A minibinder against a bacterial transcriptional accessory protein

A proline, its ring offering a small nonpolar surface, sits in a loop beside an exposed β-strand of the target, a bacterial transcriptional accessory protein. Loop and strand form the core of the site for an 88-residue minibinder. All structures and outcomes here are computed predictions, and none has been tested by experiment.

The target sequence is: MEDDKRPKGQINIDLKEDIAQGIYSNLAIITHSSAEFVLDFVRVMPGVPKAEVKSRIILTPEHAKRFMNALKDNISKFESMHGQIKKTDDGGPMMPMNFGGPTAQA

The starting binder is: GVSPAFERMNPEALYNILGSPAMFRALIRTLERVAKRLDPRLRRALERYIRRLKRELRSRPPDDEPPKYRPSASIDDNGNMFIVLSQQ

The predicted pose of the binder on its target:
Amino acid sequence: MEDDKRPKGQINIDLKEDIAQGIYSNLAIITHSSAEFVLDFVRVMPGVPKAEVKSRIILTPEHAKRFMNALKDNISKFESMHGQIKKTDDGGPMMPMNFGGPTAQA
Amino acid sequence: GVSPAFERMNPEALYNILGSPAMFRALIRTLERVAKRLDPRLRRALERYIRRLKRELRSRPPDDEPPKYRPSASIDDNGNMFIVLSQQ
């Protein structure tokens, strides 16, 4: 064909149908070494006594941290549109909130 | 009505992925804490599910090793559960 339609710097992303269906996951395992973070996504199903890892994602520590921050930002956008997501999980340590500083008479 | 989705997570499969009695006990304690924050319908359903997990645990050989992961769990308003096992 006569035209080169490939713009410089543009990434073409193809989403195959078997990937587009996605993976439902109800359990994740997060591990790391000094070199890698590993995210394993599992589906625990009814009537099946064995659960398998359905997807394994491997990230460098820097990439894992960047991913966490990007997800946090996306969650903030979701919450400004839909209200806060309820905390029903056993969260990590809470930061102390007892600031005993003087409320100067101002 | 419709039963919450978390009741469909097979306890035997969950035990097998967790890999030890200590991990299973840690998850059960986590779910007991989660139950306290649920509305009454979901709380009763989760308490029934926890009893199924305890029965599965009793059918397994005991183990004194500490848990390898810190479990956390959440249940949404539709009864979908998500469990995260994080390396300590």

The binder's second strand pairs with the target's, with Ile83, Leu85 and Gln87 making backbone hydrogen bonds along target residues Asn26 to Ile30. The binder's first helix meets the loop proline, Pro49. Each mutant is compared with the reference, the best design so far.

M81T is predicted to stabilize the complex. Binder residue 81, in the second strand, only grazes target Asn26 as either methionine or threonine, so contacts do not explain the gain. Threonine is β-branched and favors extended backbone, which may steady the pairing strand. This mutant becomes the reference.

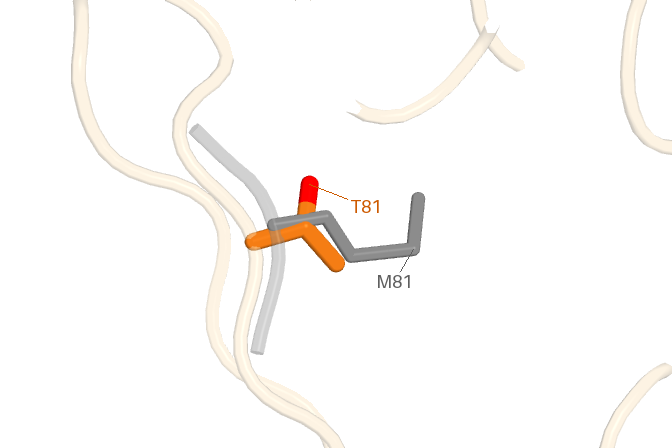
M81T, with the old side chain in gray and the new in orange; target residues, blue in these close-ups, are too distant to appear here. Each close-up shows one of several predicted models, with close polar atoms joined by dashes; the text follows the consensus of the predictions, so the two can differ.

N80R leaves predicted affinity about the same. Neither asparagine nor arginine at this neighboring strand position holds a lasting contact with the target, and Asn80 stays.

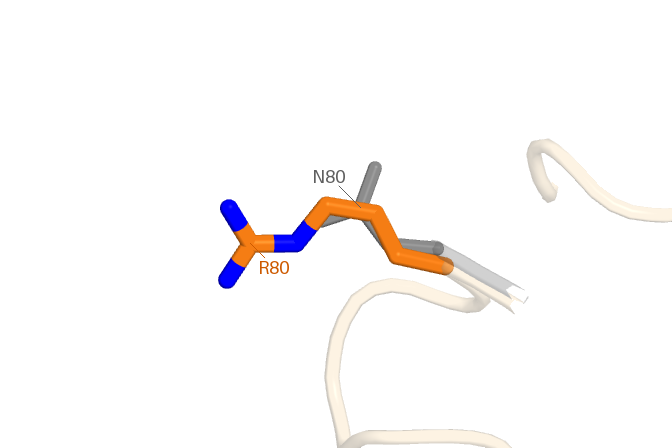
N80R, with no target residue near enough to draw.

With A5E, predicted affinity is higher. Ala5, in the binder's N-terminal loop, has no persistent partner, whereas glutamate lies against target Tyr24 and Asn26 and hydrogen-bonds to both. Its longer reach and hydrogen-bond-accepting carboxylate appear to suit this polar patch, outweighing a lost contact between binder Phe82 and target Phe41. Glu5 is carried forward.

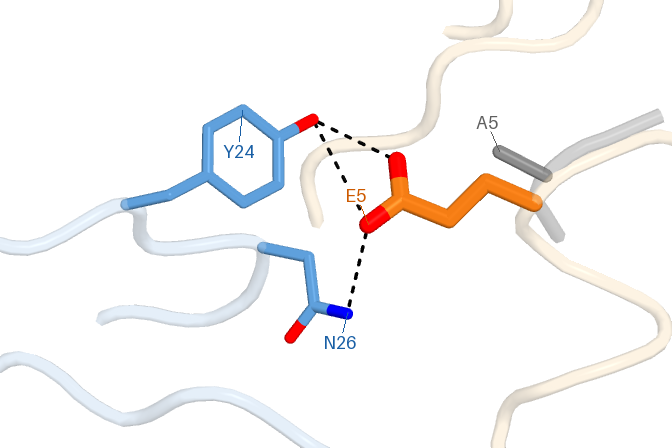
A5E beside target Tyr24 and Asn26.

N10M makes the design more likely to bind, by the model. Asn10, in the same binder loop, shares a backbone hydrogen bond with target Met45. Methionine gives this up and rests against target Gly47, Val48 and Pro49, while binder Arg8 gains a backbone hydrogen bond to Gly47. A flexible nonpolar chain plausibly fits the valine and proline better than an amide does. Met10 joins the reference.

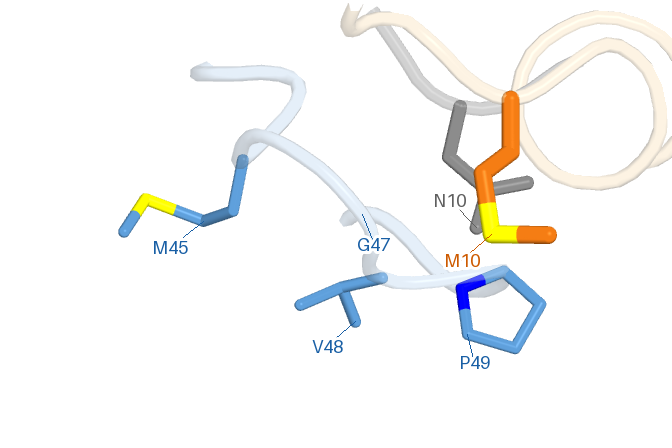
N10M with target Met45, Gly47, Val48 and Pro49.

T30V has no clear effect on predicted affinity. Thr30, in the binder's second helix, makes no regular contact with the target, and the similarly sized valine merely brushes target Asp90. The reference keeps threonine.

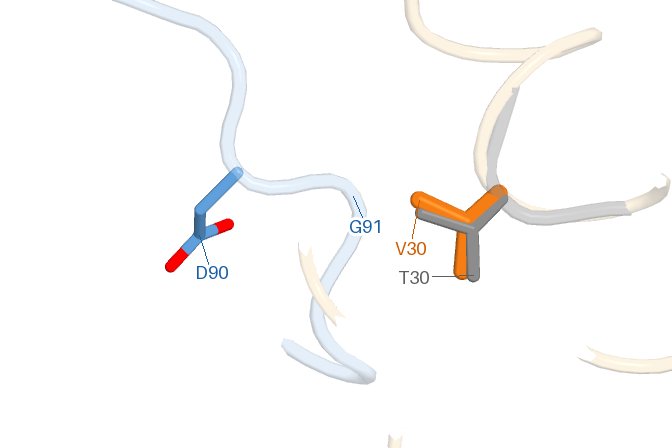
T30V near target Asp90 and Gly91, with the old binder laid onto the new pose.

The predicted stability of the complex is likewise little changed by I17V. In the reference, Ile17 of the first helix touches target Leu27 and Ala51. The shorter valine retains only Leu27, and elsewhere binder Val34 picks up target Asp89. The loss may be minor or offset, and Ile17 remains.

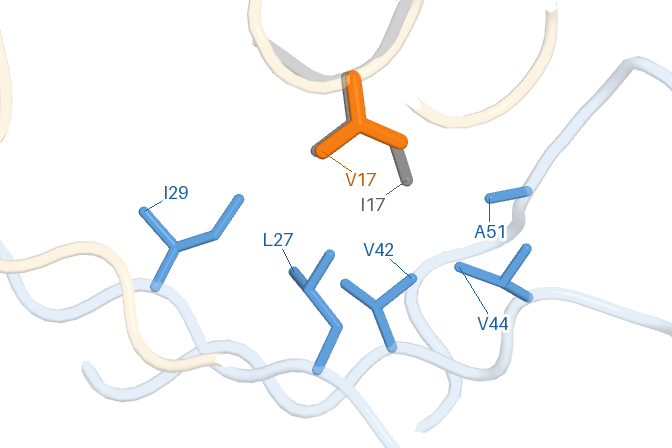
I17V among target Leu27, Ile29, Val42, Val44 and Ala51.

L14T is predicted to destabilize the complex severely. Leu14, also in the first helix, lightly touches target Leu27 and Val44, and threonine keeps hold of neither. Binder Glu5 and Met9 also stop lying against target Asn26, although binder Leu38 gains a contact with target Thr88. These wider shifts suggest that a large nonpolar residue here helps position the helix and the preceding loop. Leucine is retained.

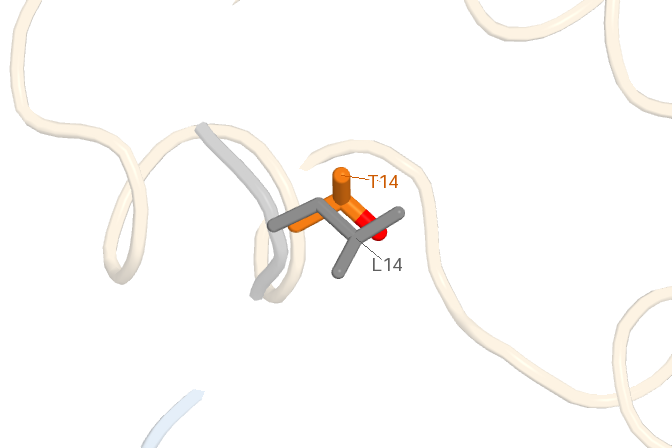
L14T, with the old binder laid onto the new pose and no target residue within drawing range.

For I75D, predicted affinity is far lower. Ile75, in the binder's first strand, has only a glancing contact with target Thr88, yet with aspartate the model cannot place the binder reliably. So small a contact hardly explains this. Aspartate is charged and a poor strand former, so it may disturb the binder's own sheet. It is not adopted.

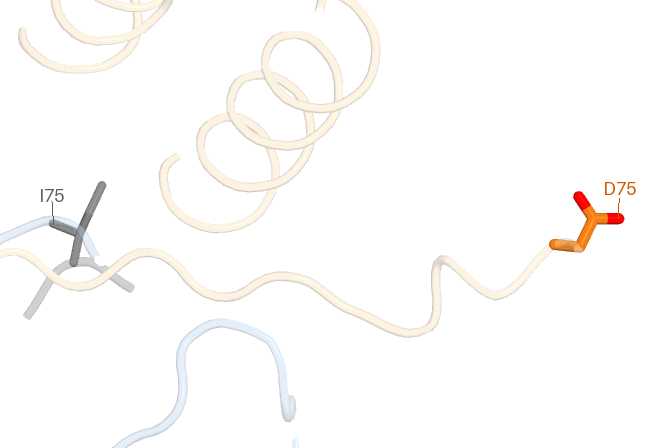
I75D laid onto the earlier design's pose, with no target residue close enough to show.

N80R, tried again on the present reference, makes no appreciable difference to predicted binding. Both side chains now skim target Tyr24, but arginine's length and charge add no firm interaction. Asn80 again stays.

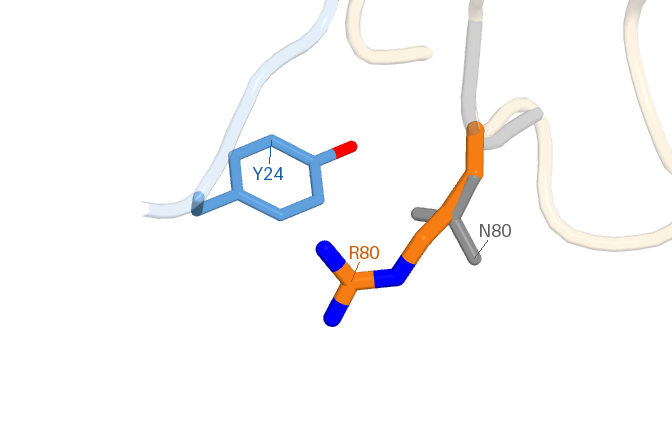
N80R next to target Tyr24.

R8W is less likely to bind, by the model. In the binder's N-terminal loop, arginine and tryptophan both lean on target Pro46 and keep the backbone hydrogen bond to Gly47, so the contacts leave the decline unexplained. A flexible, charged side chain may suit this position better than a rigid aromatic one. Arg8 is kept.

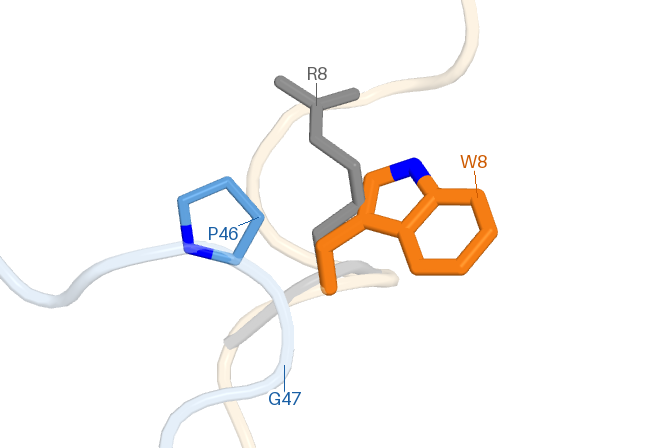
R8W with target Pro46 and Gly47.

S74Y is predicted to be roughly neutral. Ser74, in the binder's first strand, scarcely reaches target Thr88, while tyrosine settles against it. The added contact with this loop brings no evident benefit, and serine remains.

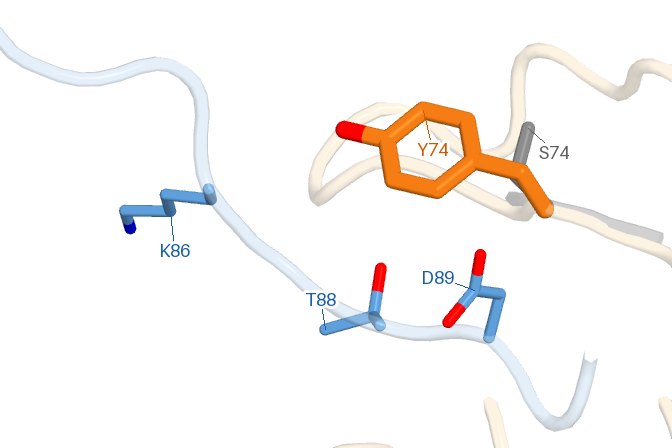
S74Y near target Lys86, Thr88 and Asp89.

With L14F, predicted affinity holds about level. Phenylalanine trades leucine's light touches on target Leu27 and Val44 for fuller contact with Leu27. Taken with the threonine mutant, this suggests that binder position 14 needs nonpolar bulk more than an exact shape. The reference is unchanged.

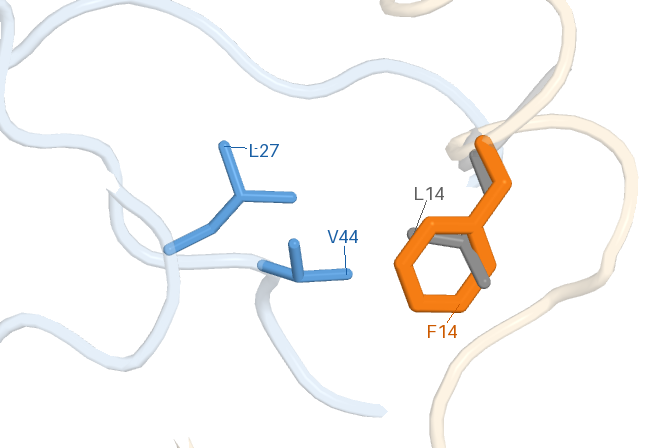
L14F with target Leu27 and Val44, the old binder laid onto the new pose.

Q87M leaves the design about as likely to bind, by the model. At the end of the binder's second strand, methionine preserves the backbone hydrogen bond with target Ile30 and the contacts with Thr31 and His32. It loses glutamine's hydrogen bond to the His32 backbone, which therefore seems dispensable. Gln87 stays in place.

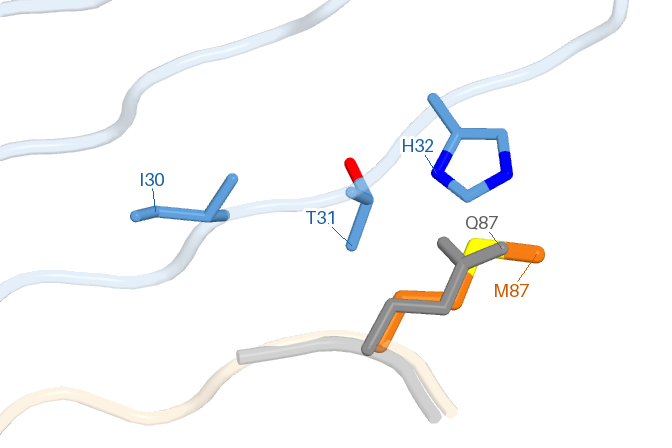
Q87M alongside target Ile30, Thr31 and His32.

T81N is predicted to destabilize the complex greatly. Binder Thr81 makes only faint contact with target Tyr24 and Asn26, but asparagine leaves the model without a trustworthy arrangement of the pair. Asparagine favors strands less than either methionine or threonine, so backbone preference could account for the order of all three. Thr81 is retained.

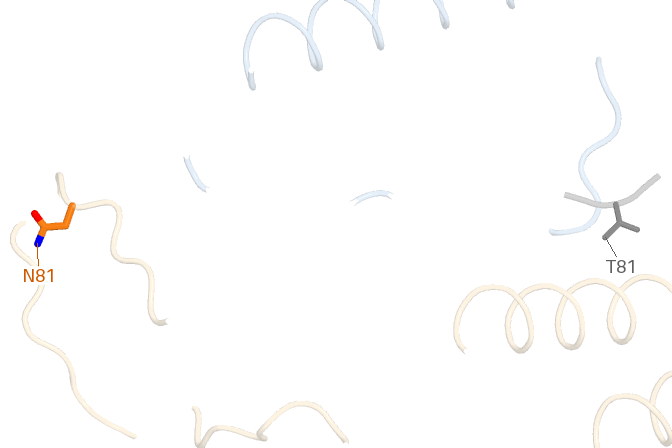
T81N laid onto the earlier design's pose, with no target residue near enough to draw.

E5A lowers predicted affinity. Returning to alanine removes the hydrogen bonds and close contacts with target Tyr24 and Asn26, and binder Met9 loses its contact with Asn26 too. This agrees with the forward mutation and suggests that Glu5 helps seat the surrounding loop. Glutamate stays.

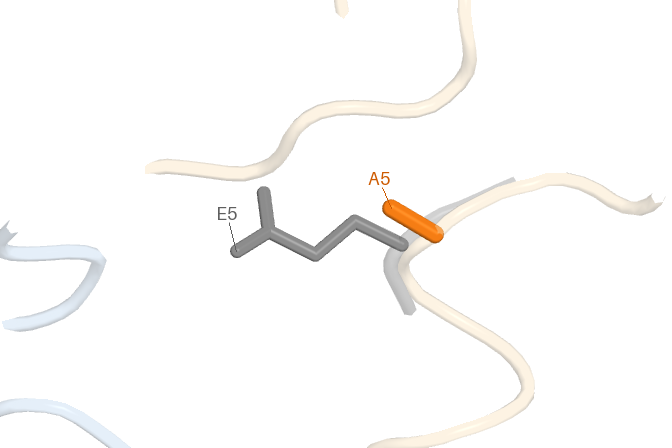
E5A, with the old binder laid onto the new pose and no target residue close enough to appear.

M9K is far less likely to bind, by the model. Met9, in the binder's N-terminal loop, lies against target Asn26 and Val44, and with lysine no dependable pose emerges. The side chains are similar in length, so the likely cost is placing a charge against the nonpolar valine. Met9 is kept.

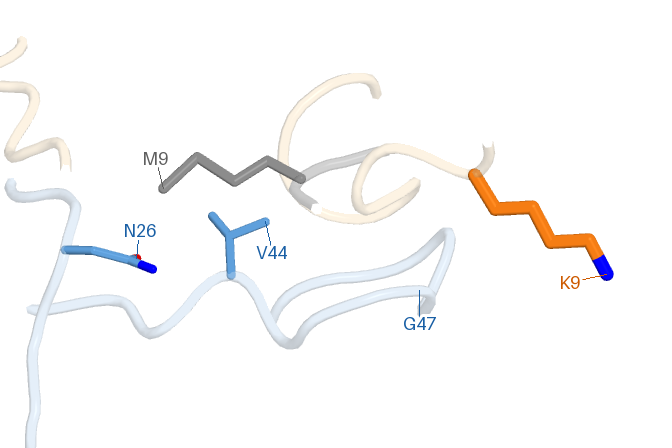
M9K laid onto the earlier design's pose, with target Asn26, Val44 and Gly47.

The best design overall is A5E/N10M/M81T. Its predicted affinity is far higher than that of the starting binder, and its interface is modelled with confidence.

Its sequence is: GVSPEFERMMPEALYNILGSPAMFRALIRTLERVAKRLDPRLRRALERYIRRLKRELRSRPPDDEPPKYRPSASIDDNGNTFIVLSQQ

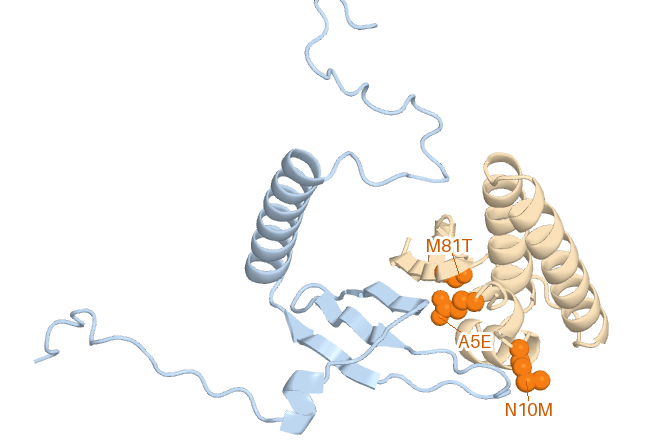
The final complex, with the target in pale blue, the binder in pale orange and the side chains that differ from the start as orange spheres.

For this target, the predictions favor a binder strand that pairs with the backbone of target Asn26, Ala28 and Ile30. Binder Phe82, Ile83, Val84 and Leu85 cover that strand with nonpolar side chains, although none was varied. Beside it, the predictions favor glutamate at binder position 5 for target Tyr24 and Asn26, methionine at 9 for Asn26 and Val44, and methionine at 10 for the Gly47 to Pro49 loop. Binder position 14 takes leucine or phenylalanine near target Leu27, and the strand-forming Ile75 and Thr81 matter despite their slight contacts.

The changes to avoid, by the model, are a charge at binder position 9 or 75, a small polar residue at 14, asparagine at 81, alanine at 5 and tryptophan at 8. The substitutions tried at 17, 30, 74, 80 and 87 are tolerated but offer no predicted gain.